The target is a putative NAD(P)H nitroreductase from Bacillales.

Target sequence: MTKHTFSEHVIDVIQERRTIKRFKSDSIPVDTIKELLDVAVWAPNHKMREPWRFLLFAGEGRRKLAEAIAADIGKDNKFESGILHNPIQLLVVMEEDPRQAVWDEDFAAVSALVQNFMLAAWSKGIGTFWVTKPFLYSPKFRKCLGIQPGEKVIGMIYAGYPDVIPESRSRTPVADKLTLIDK

Starting binder: MPDDYRDERFQERLFERFVNNGFELNERELREFVDWFFRKMDIEDPRERREIRRVFRRFLRRFQRR

Predicted complex (target, then binder):
């Protein structure tokens, strides 16, 4: 039985995580990515709808993702090198609902899952880059990868060991955006 | 209270969202979209299905002109 403990380390991970755009070529075991996803699915999601599924591209399988992109924007496109030289791509797909209120809840849940994934990855020394490029929404890309009617691609996530970790950028103080209503 | 899926404003917003997600403007894609809609909203009545298909086909033709 796992003993529950509170850890200040999560705060460090949240504040220290960086978007990593340059990765080492070293592979990441697929089982490590699966373990990170098993953590990420603990995102809150209304009525336990779990409105997500994943396409994981690794090894030679990354070539299928490059082909799907090329189906939309042509061969020798600027994304091909990144796909083939970065060890992991994860496509995150949301199961949609026609009702907007349900859709909003599910979009929030999948977005929370993606953040969980990026934080869990960072805690294991794995950098991520969440990409939302137009080709993700093209009919040719969708058909090539079997994205069905009633599904939305939330994003493509690169994962790998960081080659360059950028400096942090400051945030606007919360006080500038906070209204206290205590009376 | 159930969403009013018979409301054409609801239907048009939904169709537009589907187009923005990469829906290809053709009859095959329309049929797949409408079948998904019937499943999610549990719409089984044949007369209601025919009316909804007619409305969505009208949207398809409007979007194709753009």
């Amino acid at each position: 039985m796992t003993k529950h403990t509170f850890s200040e380390h999560v705060i460090d991970v949240i504040q220290e995580r960086r978007t990593i755009k340059r990765f080492k070529s070293d592979s990441i075991p697929v089982d490590t990515i699966k373990e990170l996803l098993d953590v990420a699915v603990w995102a809150p999601n209304h009525k336990m709808r779990e409105p997500w599924r994943f396409l994981l591209f690794a090894g030679e399988g990354r070539r299928k993702l490059a082909e799907a992109i090329a189906a939309d924007i042509g061969k020798d496109n600027k994304f091909e090198s990144g796909i083939l030289h970065n060890p992991i791509q994860l496509l995150v797909v949301m199961e949609e609902d026609p009702r907007q209120a349900v859709w909003d809840e599910d979009f929030a849940a999948v977005s929370a899952l993606v953040q969980n994934f990026m934080l869990a990855a960072w805690s294991k020394g794995i950098g991520t880059f969440w990409v939302t490029k137009p080709f993700l929404y093209s009919p040719k890309f969708r058909k090539c990868l079997g994205i069905q009617p009633g599904e939305k691609v939330i994003g493509m996530i690169y994962a790998g060991y960081p080659d360059v970790i950028p400096e942090s950028r400051s945030r606007t103080p919360v006080a500038d955006k906070l209204t206290l209503i205590d009376k | 209270m159930p969403d009013d899926y018979r409301d054409e404003r609801f239907q048009e917003r939904l169709f537009e969202r589907f187009v923005n997600n990469g829906f290809e403007l053709n009859e095959r894609e329309l049929r797949e979209f409408v079948d998904w809609f019937f499943r999610k909203m549990d719409i089984e009545d044949p007369r209601e299905r025919r009316e909804i298909r007619r409305v969505f086909r009208r949207f398809l033709r409007r979007f194709q002109r753009r």

All structures and binding outcomes here are computed predictions rather than measurements.

Problem. In the binder's second helix, Trp36 rests against target Glu96, Asp97, Pro98, Pro149 and Gly150, and Phe37 also meets Pro98. Which way does predicted affinity move with the swaps W36F and F37Y?

Solution. Downward, so the starting binder remains the current lead. No reliable pose emerges, but a smaller ring at 36 may cover this patch less well.

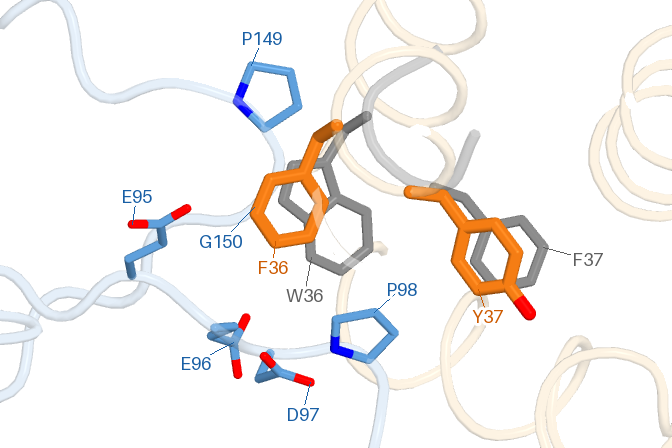
W36F and F37Y near target Glu96, Pro98 and Pro149, with old side chains gray, new ones orange and target residues blue. These views use one predicted model apiece and draw its polar contacts as dashes; only those that persist from model to model count as bonds in the text.

Problem. First-helix Leu14 touches target Pro98, while second-helix Glu29 forms salt bridges with target Arg142 and Lys143, and Phe33 grazes target Pro149. Are L14Q, E29K and F33L together favourable or unfavourable for predicted binding?

Solution. Unfavourable. The new contacts are uncertain, though Lys29 might repel the two positive target residues.

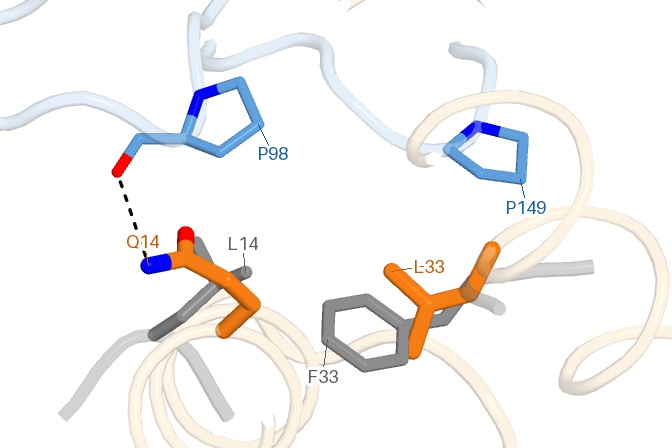
L14Q and F33L near target Pro98 and Pro149.

Problem. First-helix Asn21 hydrogen-bonds to target Glu96 and touches target Lys152; second-helix Glu32 meets target Pro149. Is N21D with E32R a downgrade from the current lead?

Solution. No, it is predicted to be essentially a lateral move, and the lead stays. The pose is too uncertain to explain why.

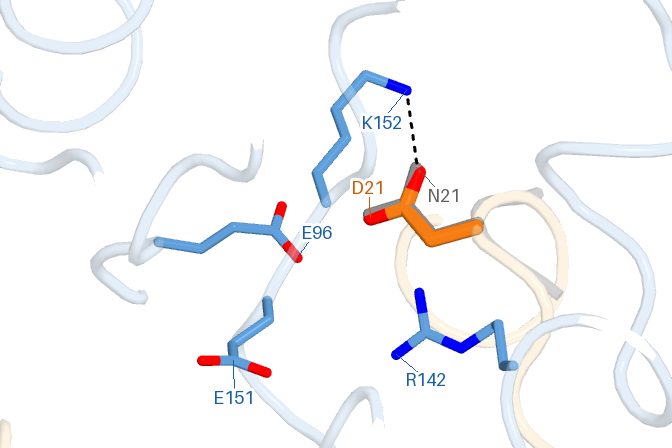
N21D near target Glu96, Arg142 and Lys152.

Problem. Binder Leu14 and second-helix Met41 share target Pro98, and Met41 also reaches target Arg99. Which is expected to bind more strongly, L14M with M41L or the current lead?

Solution. The current lead. The variant cannot be placed reliably; since both swaps stay hydrophobic, shape may matter here.

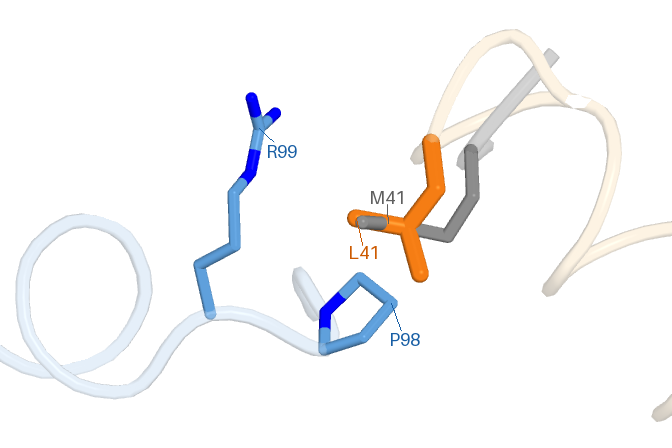
M41L beside target Pro98 and Arg99.

Problem. Glu24, in the binder's loop, touches target Pro139, and second-helix Lys40 lies against target Asp97 and Pro98. What is the predicted consequence of E24S with K40R?

Solution. Reduced binding. No dependable structure shows why, although arginine's broader tip may fit poorly despite keeping the charge.

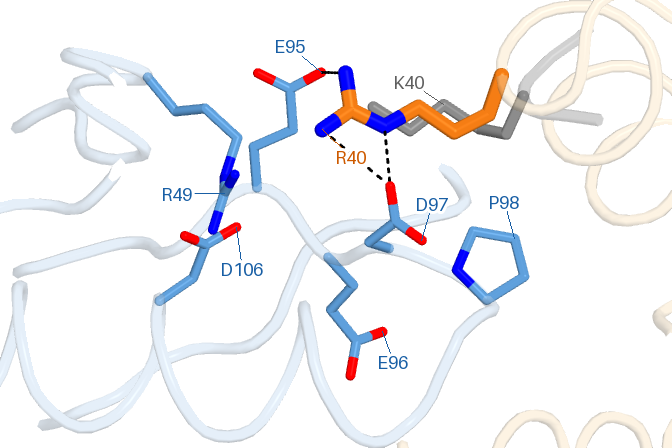
K40R near target Glu95, Asp97 and Pro98.

Problem. First-helix Asn20 brushes target Tyr137, while binder Trp36 and Lys40 both contact target Asp97 and Pro98. Where do N20K, W36R and K40R take predicted affinity?

Solution. Downward. The geometry is unresolved, but extra positive charge may be a poor substitute for tryptophan's flat surface, even beside acidic residues.

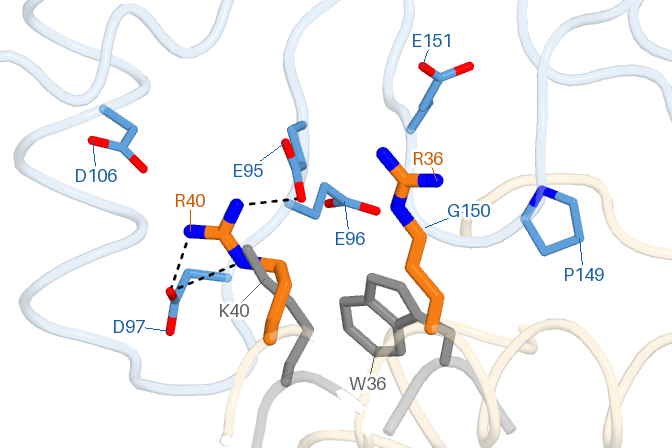
W36R and K40R near target Glu95, Glu96 and Asp97.

Problem. Binder Phe37 and Met41 both press against target Pro98. Is F37V with M41V expected to be favourable or unfavourable?

Solution. Unfavourable. No trustworthy pose results; valine is short and favours helices less, so reach or helix stability could suffer.

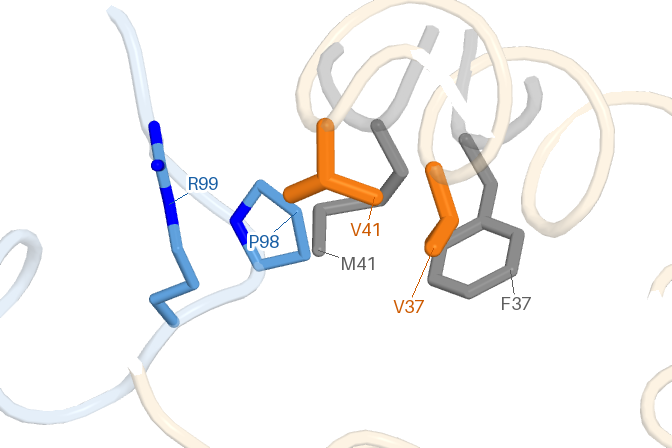
M41V and F37V beside target Pro98 and Arg99.

Problem. Binder Glu29 pairs with target Arg142 and Lys143, and Phe37 contacts target Pro98. Should E29Y with F37I be considered a downgrade?

Solution. Yes, a predicted downgrade. The new arrangement is unclear, and losing either the salt bridges or the ring at 37 could be responsible.

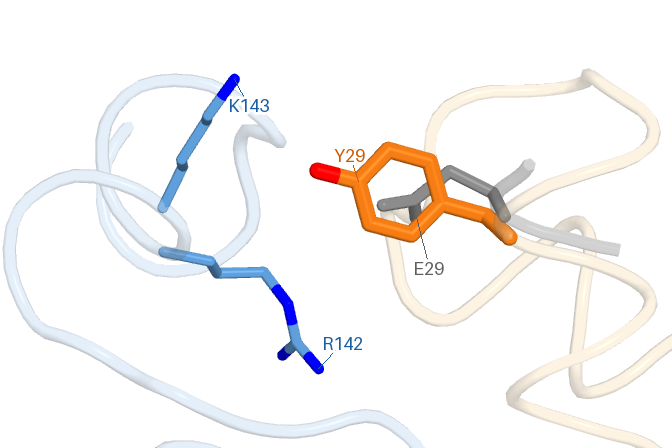
E29Y beside target Arg142 and Lys143.

Problem. Binder Phe37, Lys40 and Met41 cluster around target Pro98. How does a variant with F37W, K40N and M41K rank against the current lead?

Solution. The lead is predicted to bind more strongly. The variant's placement is doubtful, but Lys41 might bring unwelcome positive charge near target Arg99.

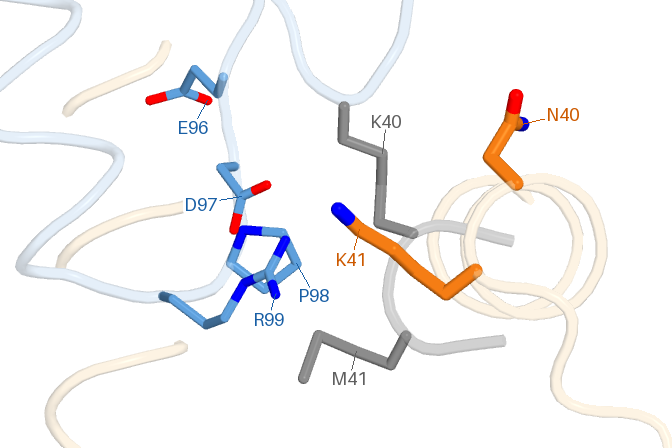
M41K and K40N overlaid on the earlier design's pose, near target Asp97, Pro98 and Arg99.

Problem. Binder Phe33 skims target Pro149, while Trp36 spans target Pro98 and Pro149. What do F33N and W36M do to predicted binding?

Solution. They reduce it. The contacts cannot be read confidently, but removing two aromatic rings plausibly thins the helix's hydrophobic face.

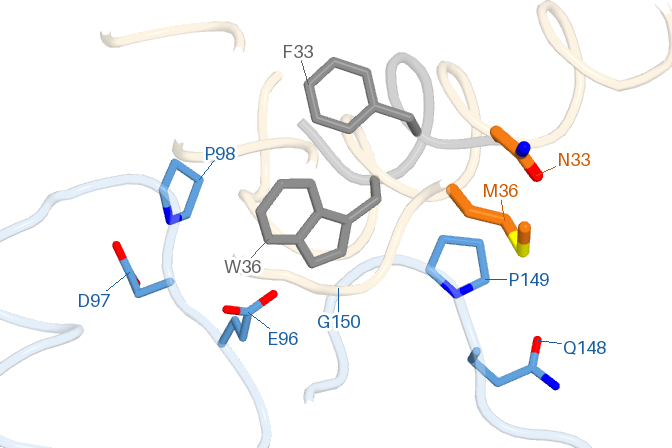
W36M and F33N overlaid on the earlier design's pose, near target Pro98, Pro149 and Gly150.

Problem. Binder Leu14 and Phe37 reach target Pro98 from different helices. Which way does predicted affinity move with L14V and F37P?

Solution. Downward. There is no firm pose, but proline lacks the backbone hydrogen-bond donor a helix needs and may distort the second one.

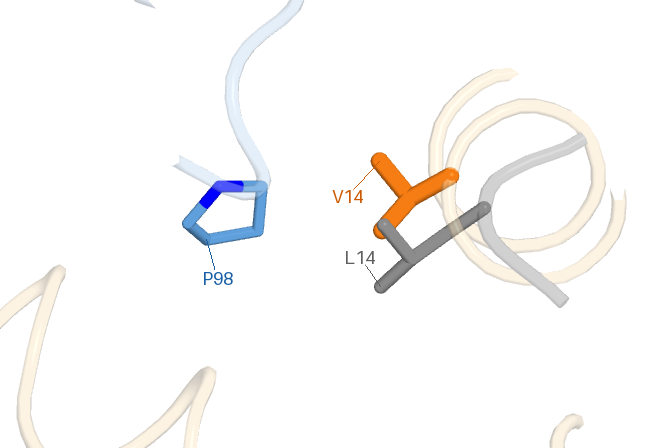
L14V beside target Pro98.

Problem. Binder Leu14 touches target Pro98, Asn21 hydrogen-bonds to target Glu96, and Glu32 meets target Pro149. Are L14V, N21D and E32Q together favourable or unfavourable?

Solution. Favourable in the prediction, and this variant becomes the current lead. Val14 and Gln32 keep their proline contacts. Asp21 sits near the like-charged target Glu96, but its backbone hydrogen-bonds to target Arg142. Binder Trp36 gains a hydrogen bond to the target's Glu96 backbone, while binder Gly22 loses its backbone bond to target Tyr137. The new bonds may outweigh these costs, though no single swap can take the credit.

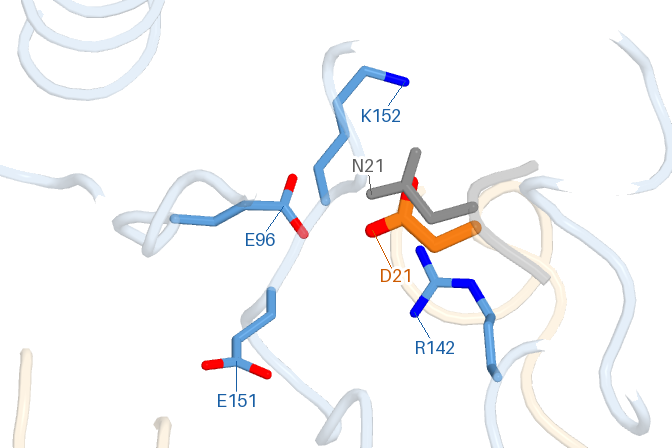
N21D among target Glu96, Arg142 and Lys152.

Problem. In this lead, loop residue Phe23 contacts target Arg142, Gln148 and Pro149, and Lys40 forms a salt bridge with target Glu95. Is F23Y with K40L a downgrade?

Solution. Yes, a large predicted downgrade. The pose is unreliable, but leucine cannot keep that salt bridge, which is one likely cost.

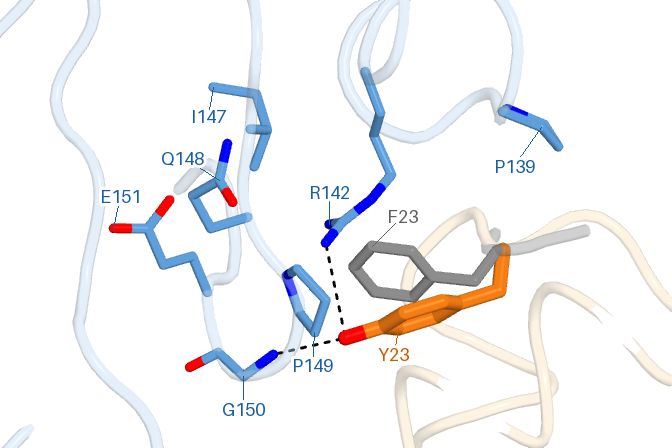
F23Y near target Arg142, Gln148 and Pro149.

Problem. Asp3, in the binder's opening loop, touches target Arg99; Glu24 and Phe37 meet target Pro139 and Pro98 respectively. How do D3Y, E24L and F37Q together rank against the current lead?

Solution. The lead is predicted to bind far more strongly. The new contacts are unknown, though polar glutamine may suit the target's proline ring poorly.

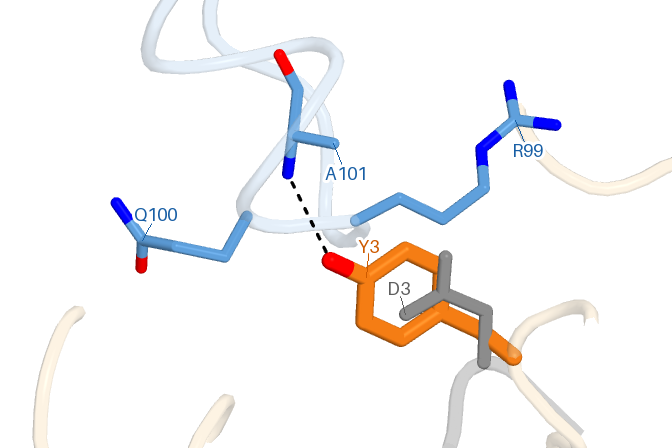
D3Y near target Arg99 and Gln100.

Problem. First-helix Phe18 leans on target Pro149, and binder Glu24 on target Pro139. What is the predicted consequence of F18A with E24A?

Solution. Greatly enhanced binding, so both swaps join the current lead. Ala18 has no consistent target contact, and Ala24 only brushes Pro139. Binder Phe23 loses its packing against target Arg142 and Gln148, while binder Asp21 gains packing and a salt bridge with target Lys152. Trimming bulk may let the binder settle so that this charge pair can form.

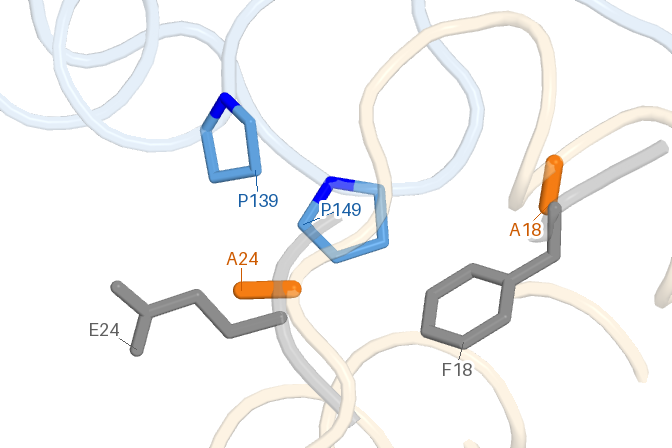
E24A and F18A near target Pro139 and Pro149.

Problem. First-helix Arg17 pairs with target Glu96, hydrogen-bonds to the target's Asp97 backbone and Gln100, and rests on target Trp103. Binder Phe23 and Phe33 graze target Pro139 and Pro149 respectively. Where do R17S, F23Y and F33M take predicted affinity?

Solution. Sharply downward. Ser17 hardly reaches Glu96, and Met33 only skims Pro149. Tyr23 gains contacts, including hydrogen bonds to target Glu96 and the Gly150 backbone; binder Leu25 meets target Pro139, and binder Lys40 pairs with target Asp97. These gains probably cannot replace the arginine's network.

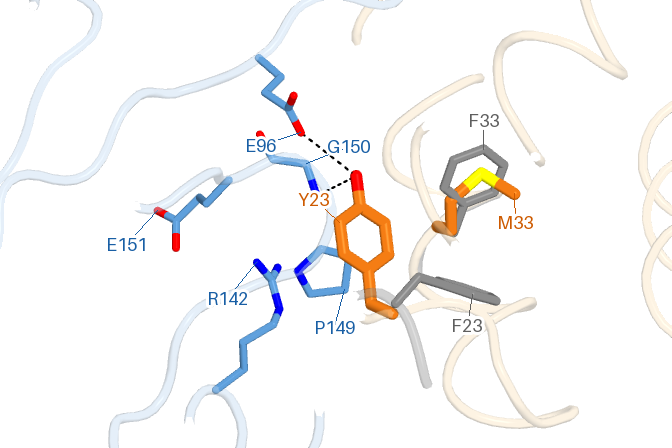
F23Y and F33M near target Glu96, Pro149 and Gly150.

Problem. The binder's loop residue Gly22 lightly touches target Tyr137, Ser138, Pro139 and Arg142. Second-helix Arg39 grazes target Glu95, with which Lys40 forms a salt bridge. Are G22W, R39E and K40Q together favourable or unfavourable for predicted binding?

Solution. Strongly unfavourable. No convincing pose emerges; tryptophan may crowd the loop, and the other swaps remove positive charge beside an acidic patch.

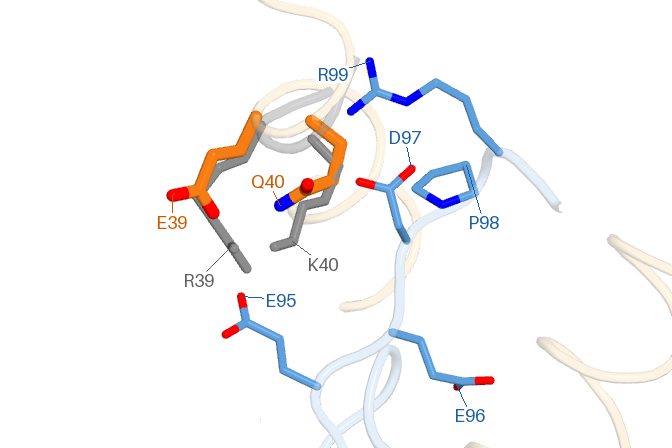
K40Q and R39E overlaid on the earlier design's pose, near target Glu95 and Asp97.

Problem. Binder Phe23 and Phe33 still make only glancing contact with target Pro139 and Pro149 respectively. Is F23L with F33W a downgrade from the current lead?

Solution. No, a predicted upgrade, and both swaps are kept. Leu23 brushes target Pro139 and Arg142, and Trp33 now sits against Pro149, although binder Trp36 loses its bond to the target's Glu96 backbone. The larger ring may cover the proline better, but this trial does not separate the two swaps.

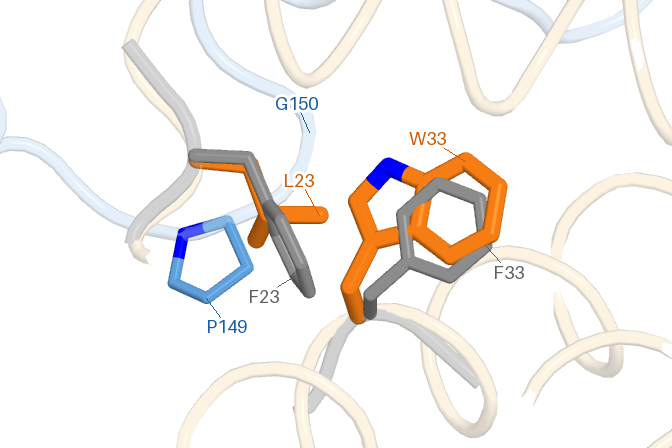
F23L and F33W near target Pro149 and Gly150.

The best design carries L14V, F18A, N21D, F23L, E24A, E32Q and F33W. Its interface is confidently modelled, and it is predicted to bind far better than the start.

Final binder: MPDDYRDERFQERVFERAVNDGLALNERELRQWVDWFFRKMDIEDPRERREIRRVFRRFLRRFQRR

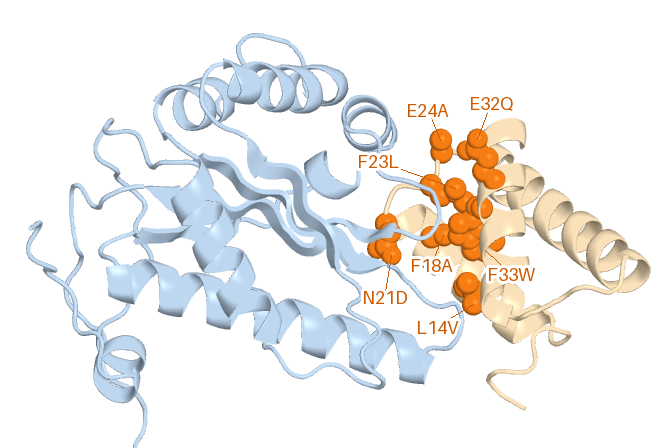
The final complex, with the target pale blue, the binder pale orange and changed side chains as orange spheres.

The predictions favour hydrophobic cover for the target's prolines. Binder Phe10, Val14, Trp36, Phe37 and Met41 gather around target Pro98, while Trp33 covers target Pro149. Charged side chains border this surface: binder Arg17 pairs with target Glu96, Lys40 with target Glu95 and Asp97, and Asp21 with target Lys152. Small side chains at binder positions 18 and 24 are favoured together.

Because swaps always come in groups here, individual effects remain inferences. Still, the predictions argue against replacing binder Arg17, Glu29, Trp36, Phe37, Lys40 or Met41, and even similar side chains fare poorly in the combinations tried at the last four. They also suggest avoiding proline in the second helix and bulk at binder position 22.